# A nanobody against an acidic helix and an open strand

How does a protein grip a surface where carboxylates crowd around a few greasy side chains? Burying those charges costs them their water, so a binder must offer hydrogen bonds or countercharges in return. That is the problem posed by a plasmid stabilization system protein from an unclassified Pelotomaculum, where the site combines an acidic helix with the edge of a strand.

The target, possibly one domain of the full protein: MGQKKYEVIISDAALNMLDSHIDFLARVNVNAARRTMDEILDNIESLQFNPERFPSYENRFLTDSHYRKMLSAKRYFIIYEISGNNVFVDYIVDCRQDYDWLIIS

The starting nanobody: QVQLVESGGGSVQAGGSLRLSCAASGQTDDVKSYGWFRQAPGKEREGVAALGLATGSTYYADSVKGRFTVSLDNAKNTVYLQMNSLKPEDTALYYCAALERKLVGGSLVIKYDYWGQGTQVTVSA

Nothing here is tested at the bench: all structures and effects on binding are model predictions. Residues are numbered sequentially along each chain, not by an antibody scheme.

The nanobody's CDR3 loop pairs with the target's strand at V8 and I10, while CDR2 meets the helix. In each round, a script swaps binder residues in the best design so far, called the reference.

## Along the helix

Q: Round 1 tries S33R in CDR1, where the serine grazes the target's E45. Is the variant a stronger or weaker binder than the reference?

A: Much weaker, by prediction. The model cannot settle on a bound arrangement. Arginine looks like a natural partner for glutamate, but there may be no room for it here.

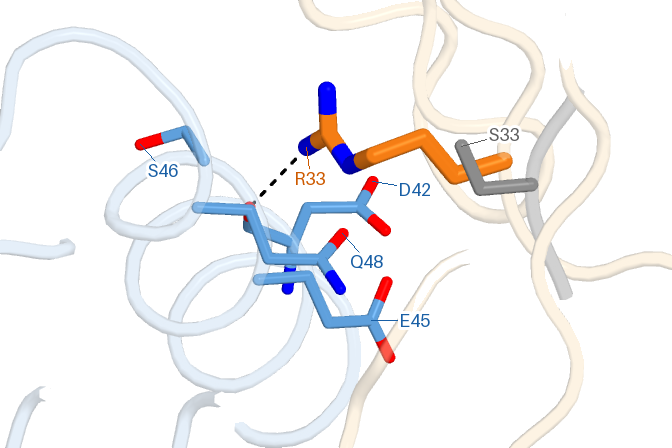
S33R near the target's D42, E45 and Q48, with the old side chain gray, the new one orange and target residues blue. Dashes in these pictures mark polar contacts in a single prediction; the text goes by what most predictions agree on, which may be fewer bonds.

Q: Round 2 makes Y112T in CDR3, replacing a ring that rests against the target's Q48 and F49. Does binding improve on the reference?

A: No, predicted binding declines sharply, and the binder's placement becomes uncertain. Threonine keeps a hydroxyl but probably cannot cover the surface the ring does.

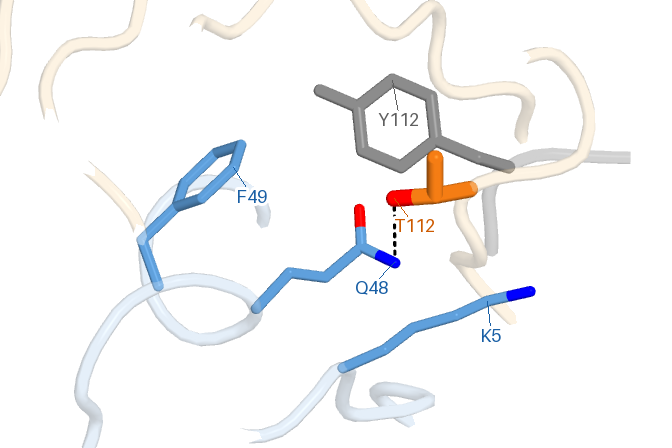
Y112T beside the target's K5, Q48 and F49.

Q: In CDR2, T55 touches the target's D38, E39 and D42, hydrogen bonding to D42 through both side chain and backbone. Is round 3's T55Y favourable or unfavourable?

A: Strongly unfavourable in the model, which finds no reliable complex. Tyrosine holds its hydroxyl much farther from the backbone, probably too far out to serve D42.

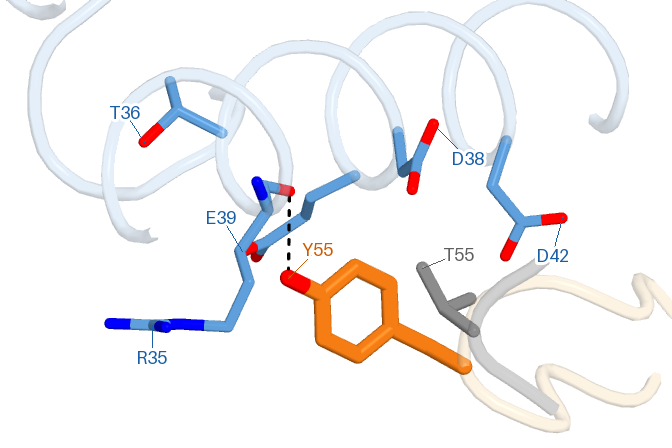
T55Y with the target's D38, E39 and D42.

Q: Round 4 puts a polar amide in place of the ring against the target's Q48 and F49. Does Y112N impair binding?

A: Yes, predicted binding is badly impaired, with no dependable docking. Asparagine is short and likely a poor companion for the phenyl ring of F49.

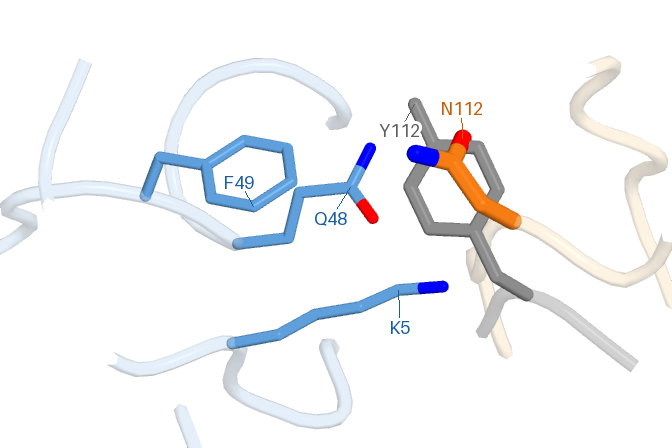
Y112N next to the target's K5, Q48 and F49.

Q: Round 5 tries Y112V, offering the target's Q48 and F49 a small hydrophobe instead of tyrosine. What happens to affinity?

A: Computed affinity drops steeply, and the complex is again unresolved. Threonine, asparagine and valine differ in polarity yet fare alike, suggesting that the ring's size and shape matter.

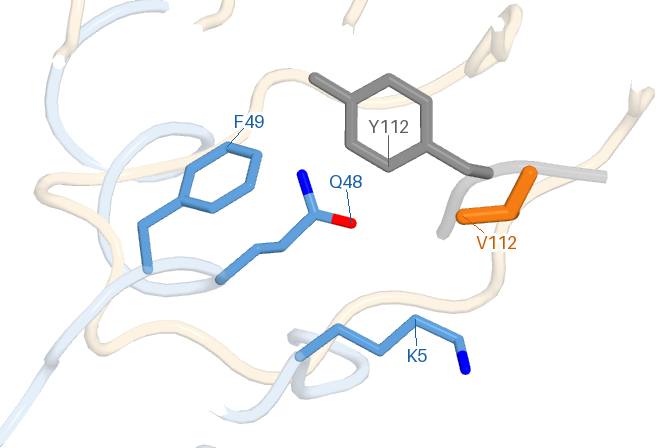
Y112V laid onto the earlier design's pose, near the target's K5, Q48 and F49.

## The strand edge and CDR2

Q: Round 6 makes K111S in CDR3, removing a lysine that lies against the target's E7. Stronger or weaker than the reference?

A: Stronger, the model predicts, so this becomes the reference. The serine only brushes the target's E7 and Q48. The binder's V109 gains contact with E7, while its R101 loses a salt bridge to the target's D42. A smaller side chain may let the loop settle, though the contacts do not clearly explain the gain.

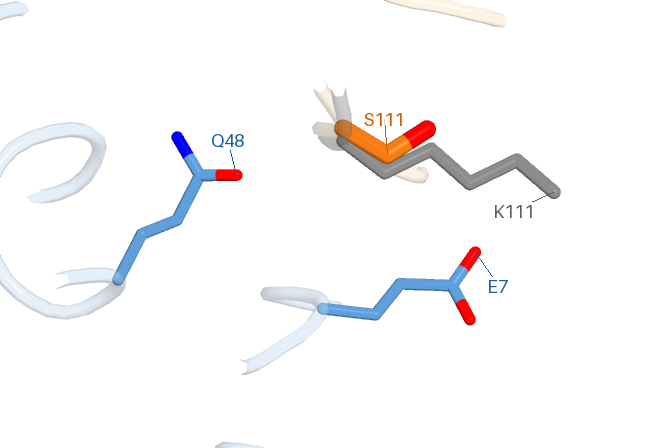
K111S with the target's E7 and Q48.

Q: Round 7 combines T55Y, L99H and I110L. T55 bonds to the target's D42, and L99 in CDR3 leans on its E45. I110 pairs backbones with the target's V8 and contacts V8, I10 and E45. Does the combination bind better?

A: No, binding is expected to be far worse, and no convincing complex emerges. T55Y is damaging alone, so this says little about the other two swaps.

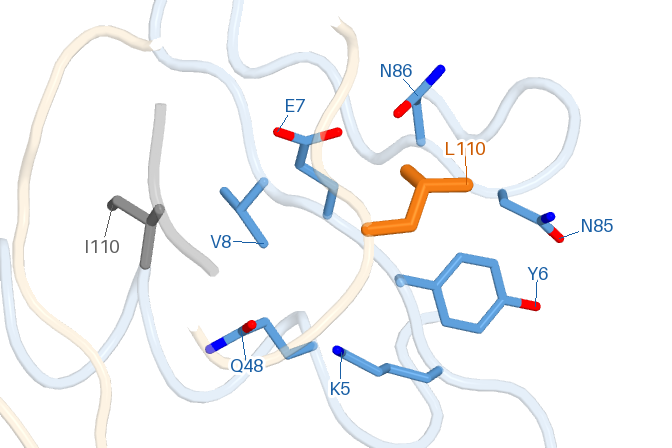
I110L laid onto the earlier design's pose, near the target's E7, V8 and Q48.

Q: Round 8 tries T55E, replacing the threonine that sits among the target's D38, E39 and D42. Favourable or unfavourable?

A: Very unfavourable, as modelled. The backbone hydrogen bond to D42 survives, but the side-chain bond is gone and the new carboxylate lies near D38. Repulsion probably adds to a cost shared with tyrosine: losing a short, well-placed hydroxyl.

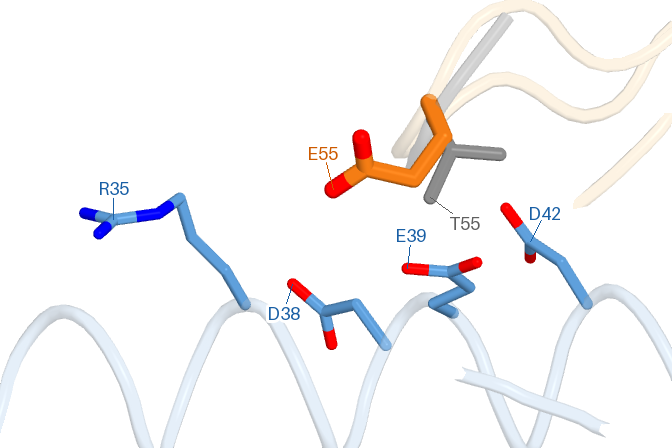
T55E among the target's D38, E39 and D42.

Q: Round 9 makes I110N, where isoleucine pairs with the target's strand and nestles against its V8, I10 and E45. Does this impair binding?

A: Yes, severely in the prediction. The binder docks differently, and N110 finds no lasting partner. Asparagine has the same backbone groups, so the isoleucine side chain probably helps hold the pairing in place.

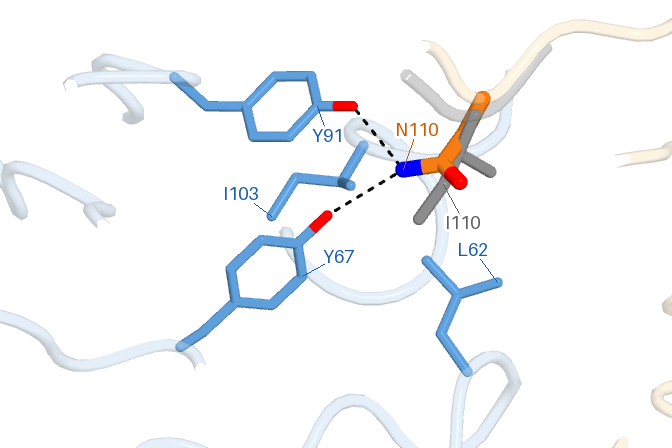
I110N with the old binder laid onto the new pose, near the target's L62, Y67, Y91 and I103.

Q: Round 10 brings G52F, S107R and L108N. G52 in CDR2 skims the target's D42, and S107 in CDR3 skims its I9 through D12 and L15. L108 pairs backbones with the target's I10 and contacts I10 and L15. How does affinity respond?

A: Predicted affinity falls a long way, with no trustworthy placement. Added bulk or the loss of a greasy leucine could be responsible, but the effects cannot be separated.

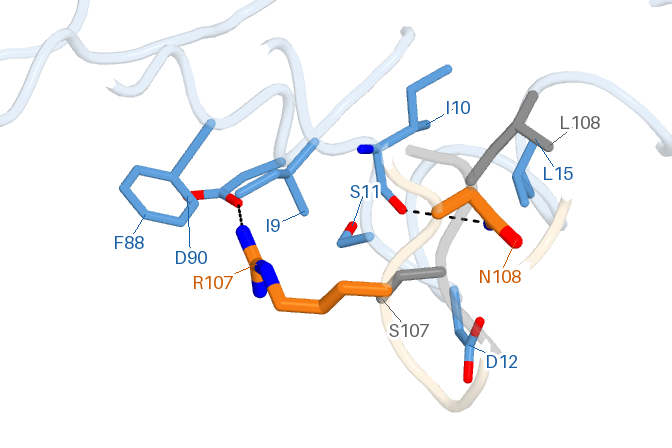
L108N and S107R near the target's I10, D12 and L15.

## Between helix and strand

Q: Round 11 tries R101Y in CDR3. The arginine lies along the target's L41 and forms a salt bridge with its E45. Is the variant stronger or weaker?

A: Stronger by prediction, and it becomes the reference. Tyrosine lies against both L41 and E45 and hydrogen bonds to E45. The binder's S111 now contacts the target's E7, while T55 and L99 loosen from the target's E39 and E45, respectively. The ring plausibly covers the helix better while still giving the carboxylate a partner.

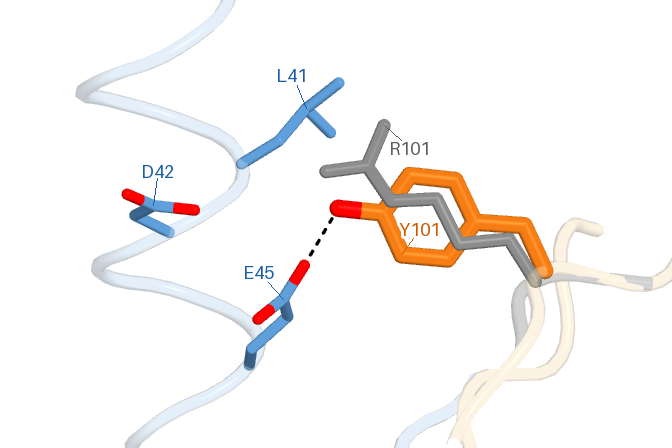
R101Y against the target's L41, D42 and E45.

Q: Round 12 makes I110Y, enlarging the residue that pairs with the target's V8 and fits against its V8, I10 and E45. Is binding improved?

A: No, computed binding declines greatly, and the model cannot place the binder with confidence. Together with the asparagine result, this suggests a snug spot suited to a medium-sized aliphatic side chain.

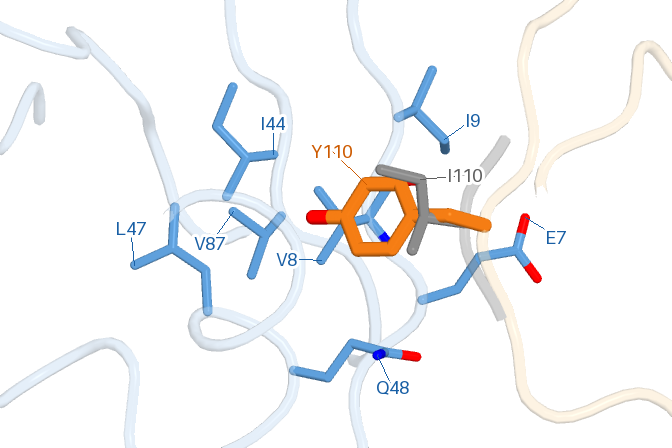
I110Y laid onto the earlier design's pose, near the target's V8, I44 and Q48.

Q: Round 13 joins T55K, S107L and Y112N. T55 touches the target's D38 and bonds to its D42, S107 lightly meets the stretch around its S11, and Y112 covers its Q48 and F49. Favourable or unfavourable?

A: Heavily unfavourable in the model, with no clear binding mode. Y112N alone could account for that, so whether lysine suits the acidic helix remains open.

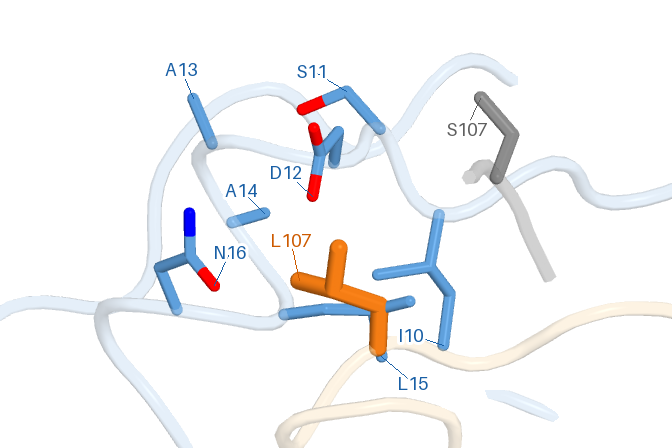
S107L laid onto the earlier design's pose, near the target's S11, D12 and L15.

Q: Round 14 combines Y59L, L99I and L108K. Y59 in CDR2 contacts the target's Q3 and F49, L99 grazes its E45 and Q48, and L108 holds its I10 and L15. Is binding impaired?

A: Yes, the predicted loss is large and the docking uncertain. Removing a ring from F49 and putting a charge beside I10 are both plausible causes, but neither is isolated.

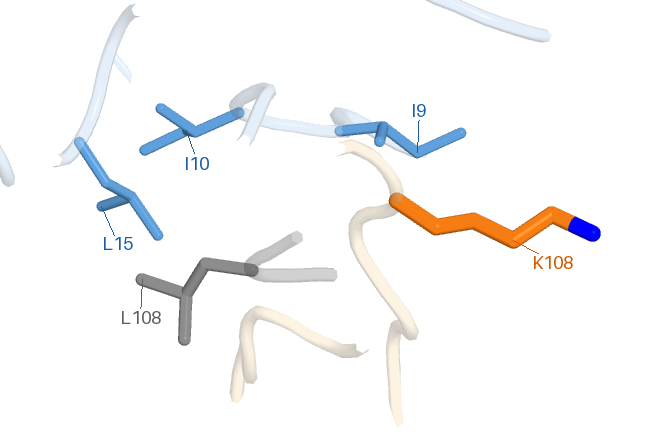
L108K laid onto the earlier design's pose, beside the target's I9, I10 and L15.

## Around the CDR3 loop

Q: Round 15 tries V109A, trimming a valine that rests on the target's E7. What is the effect on affinity?

A: Modelled affinity decreases. Alanine makes only faint contact with the target's E7 and V8. Valine also favors an extended backbone, so it may support the strand pairing on either side.

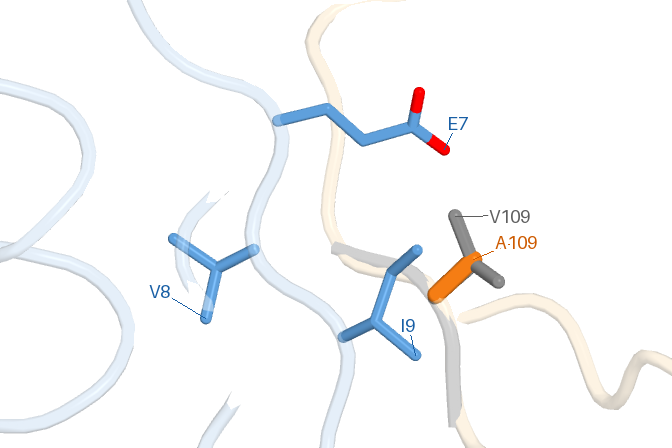
V109A over the target's E7, V8 and I9.

Q: Round 16 makes G106I, where glycine just reaches the target's D12 and L15. Stronger or weaker than the reference?

A: Weaker, according to the model. Isoleucine makes fuller contact with D12, but offers that carboxylate no polar partner. The loop may also need glycine's flexibility.

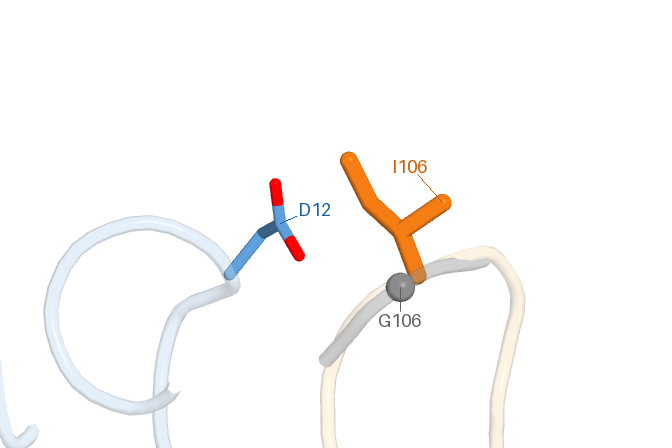
G106I beside the target's D12.

Q: Round 17 combines V31I in CDR1 with K102R and D113N in CDR3. None of the old residues contacts the target consistently. Does binding improve?

A: Yes, predicted binding improves, and all three swaps enter the reference. R102 brushes the target's E7, while I31 and N113 still have no regular partner. Shedding a negative charge near an acidic site might help, but the contacts explain little and no single swap can take the credit.

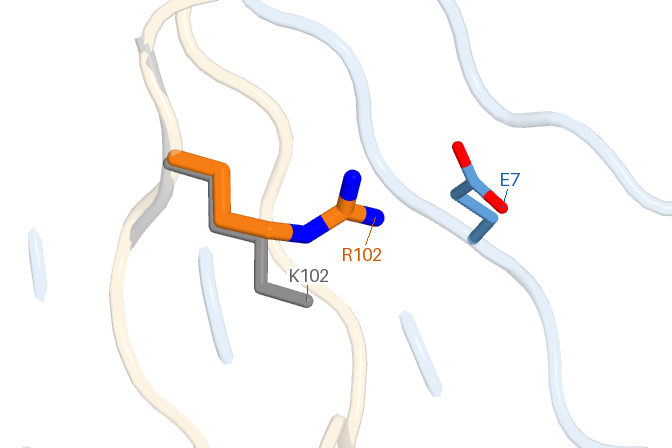
K102R near the target's E7.

Q: Round 18 brings L99E, L108P and V109G. L99 skims the target's Q48, L108 pairs with its I10 and touches L15, and V109 lies on its E7. Favourable or unfavourable?

A: Deeply unfavourable by prediction, with no settled complex. Proline lacks a backbone NH and glycine is a poor strand former, so the pairing may suffer. The added acid could also contribute.

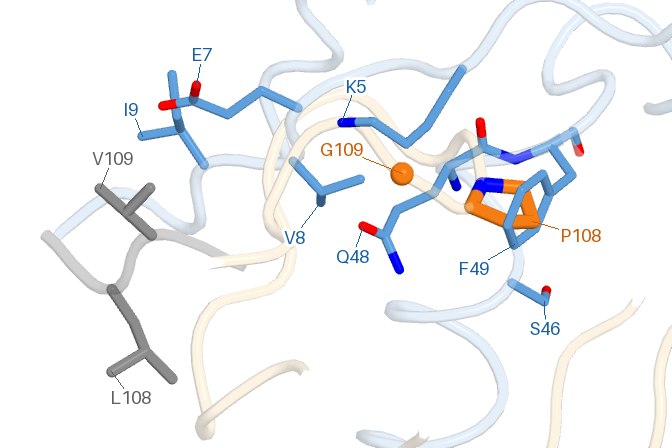
L108P and V109G laid onto the earlier design's pose, near the target's E7, V8 and I9.

Q: Round 19 tries Y101L, L103D and V109W. Y101 covers the target's L41 and bonds to its E45, L103 grazes its L15, and V109 contacts its E7. Does this impair binding?

A: Yes, computed binding is far poorer, and the binder's position is in doubt. Leucine cannot keep the hydrogen bond to E45, though the new charge or the bulky tryptophan may matter as much.

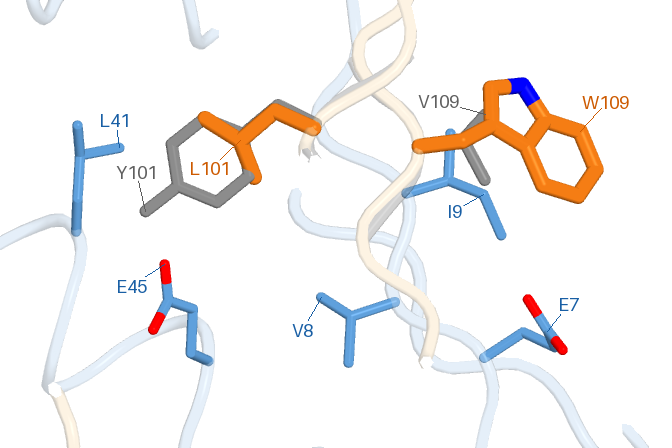
V109W and Y101L near the target's E7, L41 and E45.

## The whole interface

The best design comes from round 17 and carries V31I, R101Y, K102R, K111S and D113N. It is predicted to bind far better than the start, with a confidently modelled interface.

Its sequence: QVQLVESGGGSVQAGGSLRLSCAASGQTDDIKSYGWFRQAPGKEREGVAALGLATGSTYYADSVKGRFTVSLDNAKNTVYLQMNSLKPEDTALYYCAALEYRLVGGSLVISYNYWGQGTQVTVSA

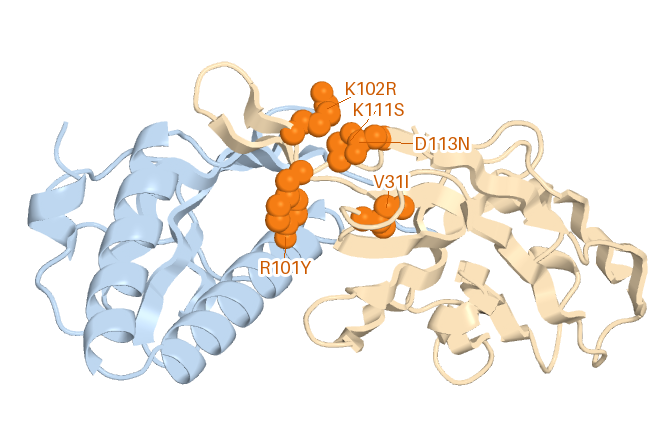
The final complex, with the target pale blue, the binder pale orange and side chains that differ from the start as orange spheres.

## What this target wants

The predictions favor a CDR3 that pairs with the target's strand, using the backbones of L108 and I110 to bond with the target's I10 and V8. Isoleucine suits position 110 better than asparagine or tyrosine, and valine suits 109 better than alanine. Leucine at 108 meets the target's I10 and L15, though it is never swapped alone.

On the acidic helix, the model favors neutral hydrogen-bond donors. The binder's T55 and S57 serve the target's D42, while Y101 covers the target's L41 and bonds to its E45. The target's F49 gathers the binder's F37, A50, Y59 and Y112, with 112 appearing to need a large ring. Framework residues add contacts to the target's N-terminus.

The swaps to avoid, on these predictions, are those that shrink Y112, put an acid or a bulky ring at 55, or enlarge S33 or G106. Positive charge is no automatic advantage beside these carboxylates: serine is preferred to lysine at 111, and tyrosine to arginine at 101.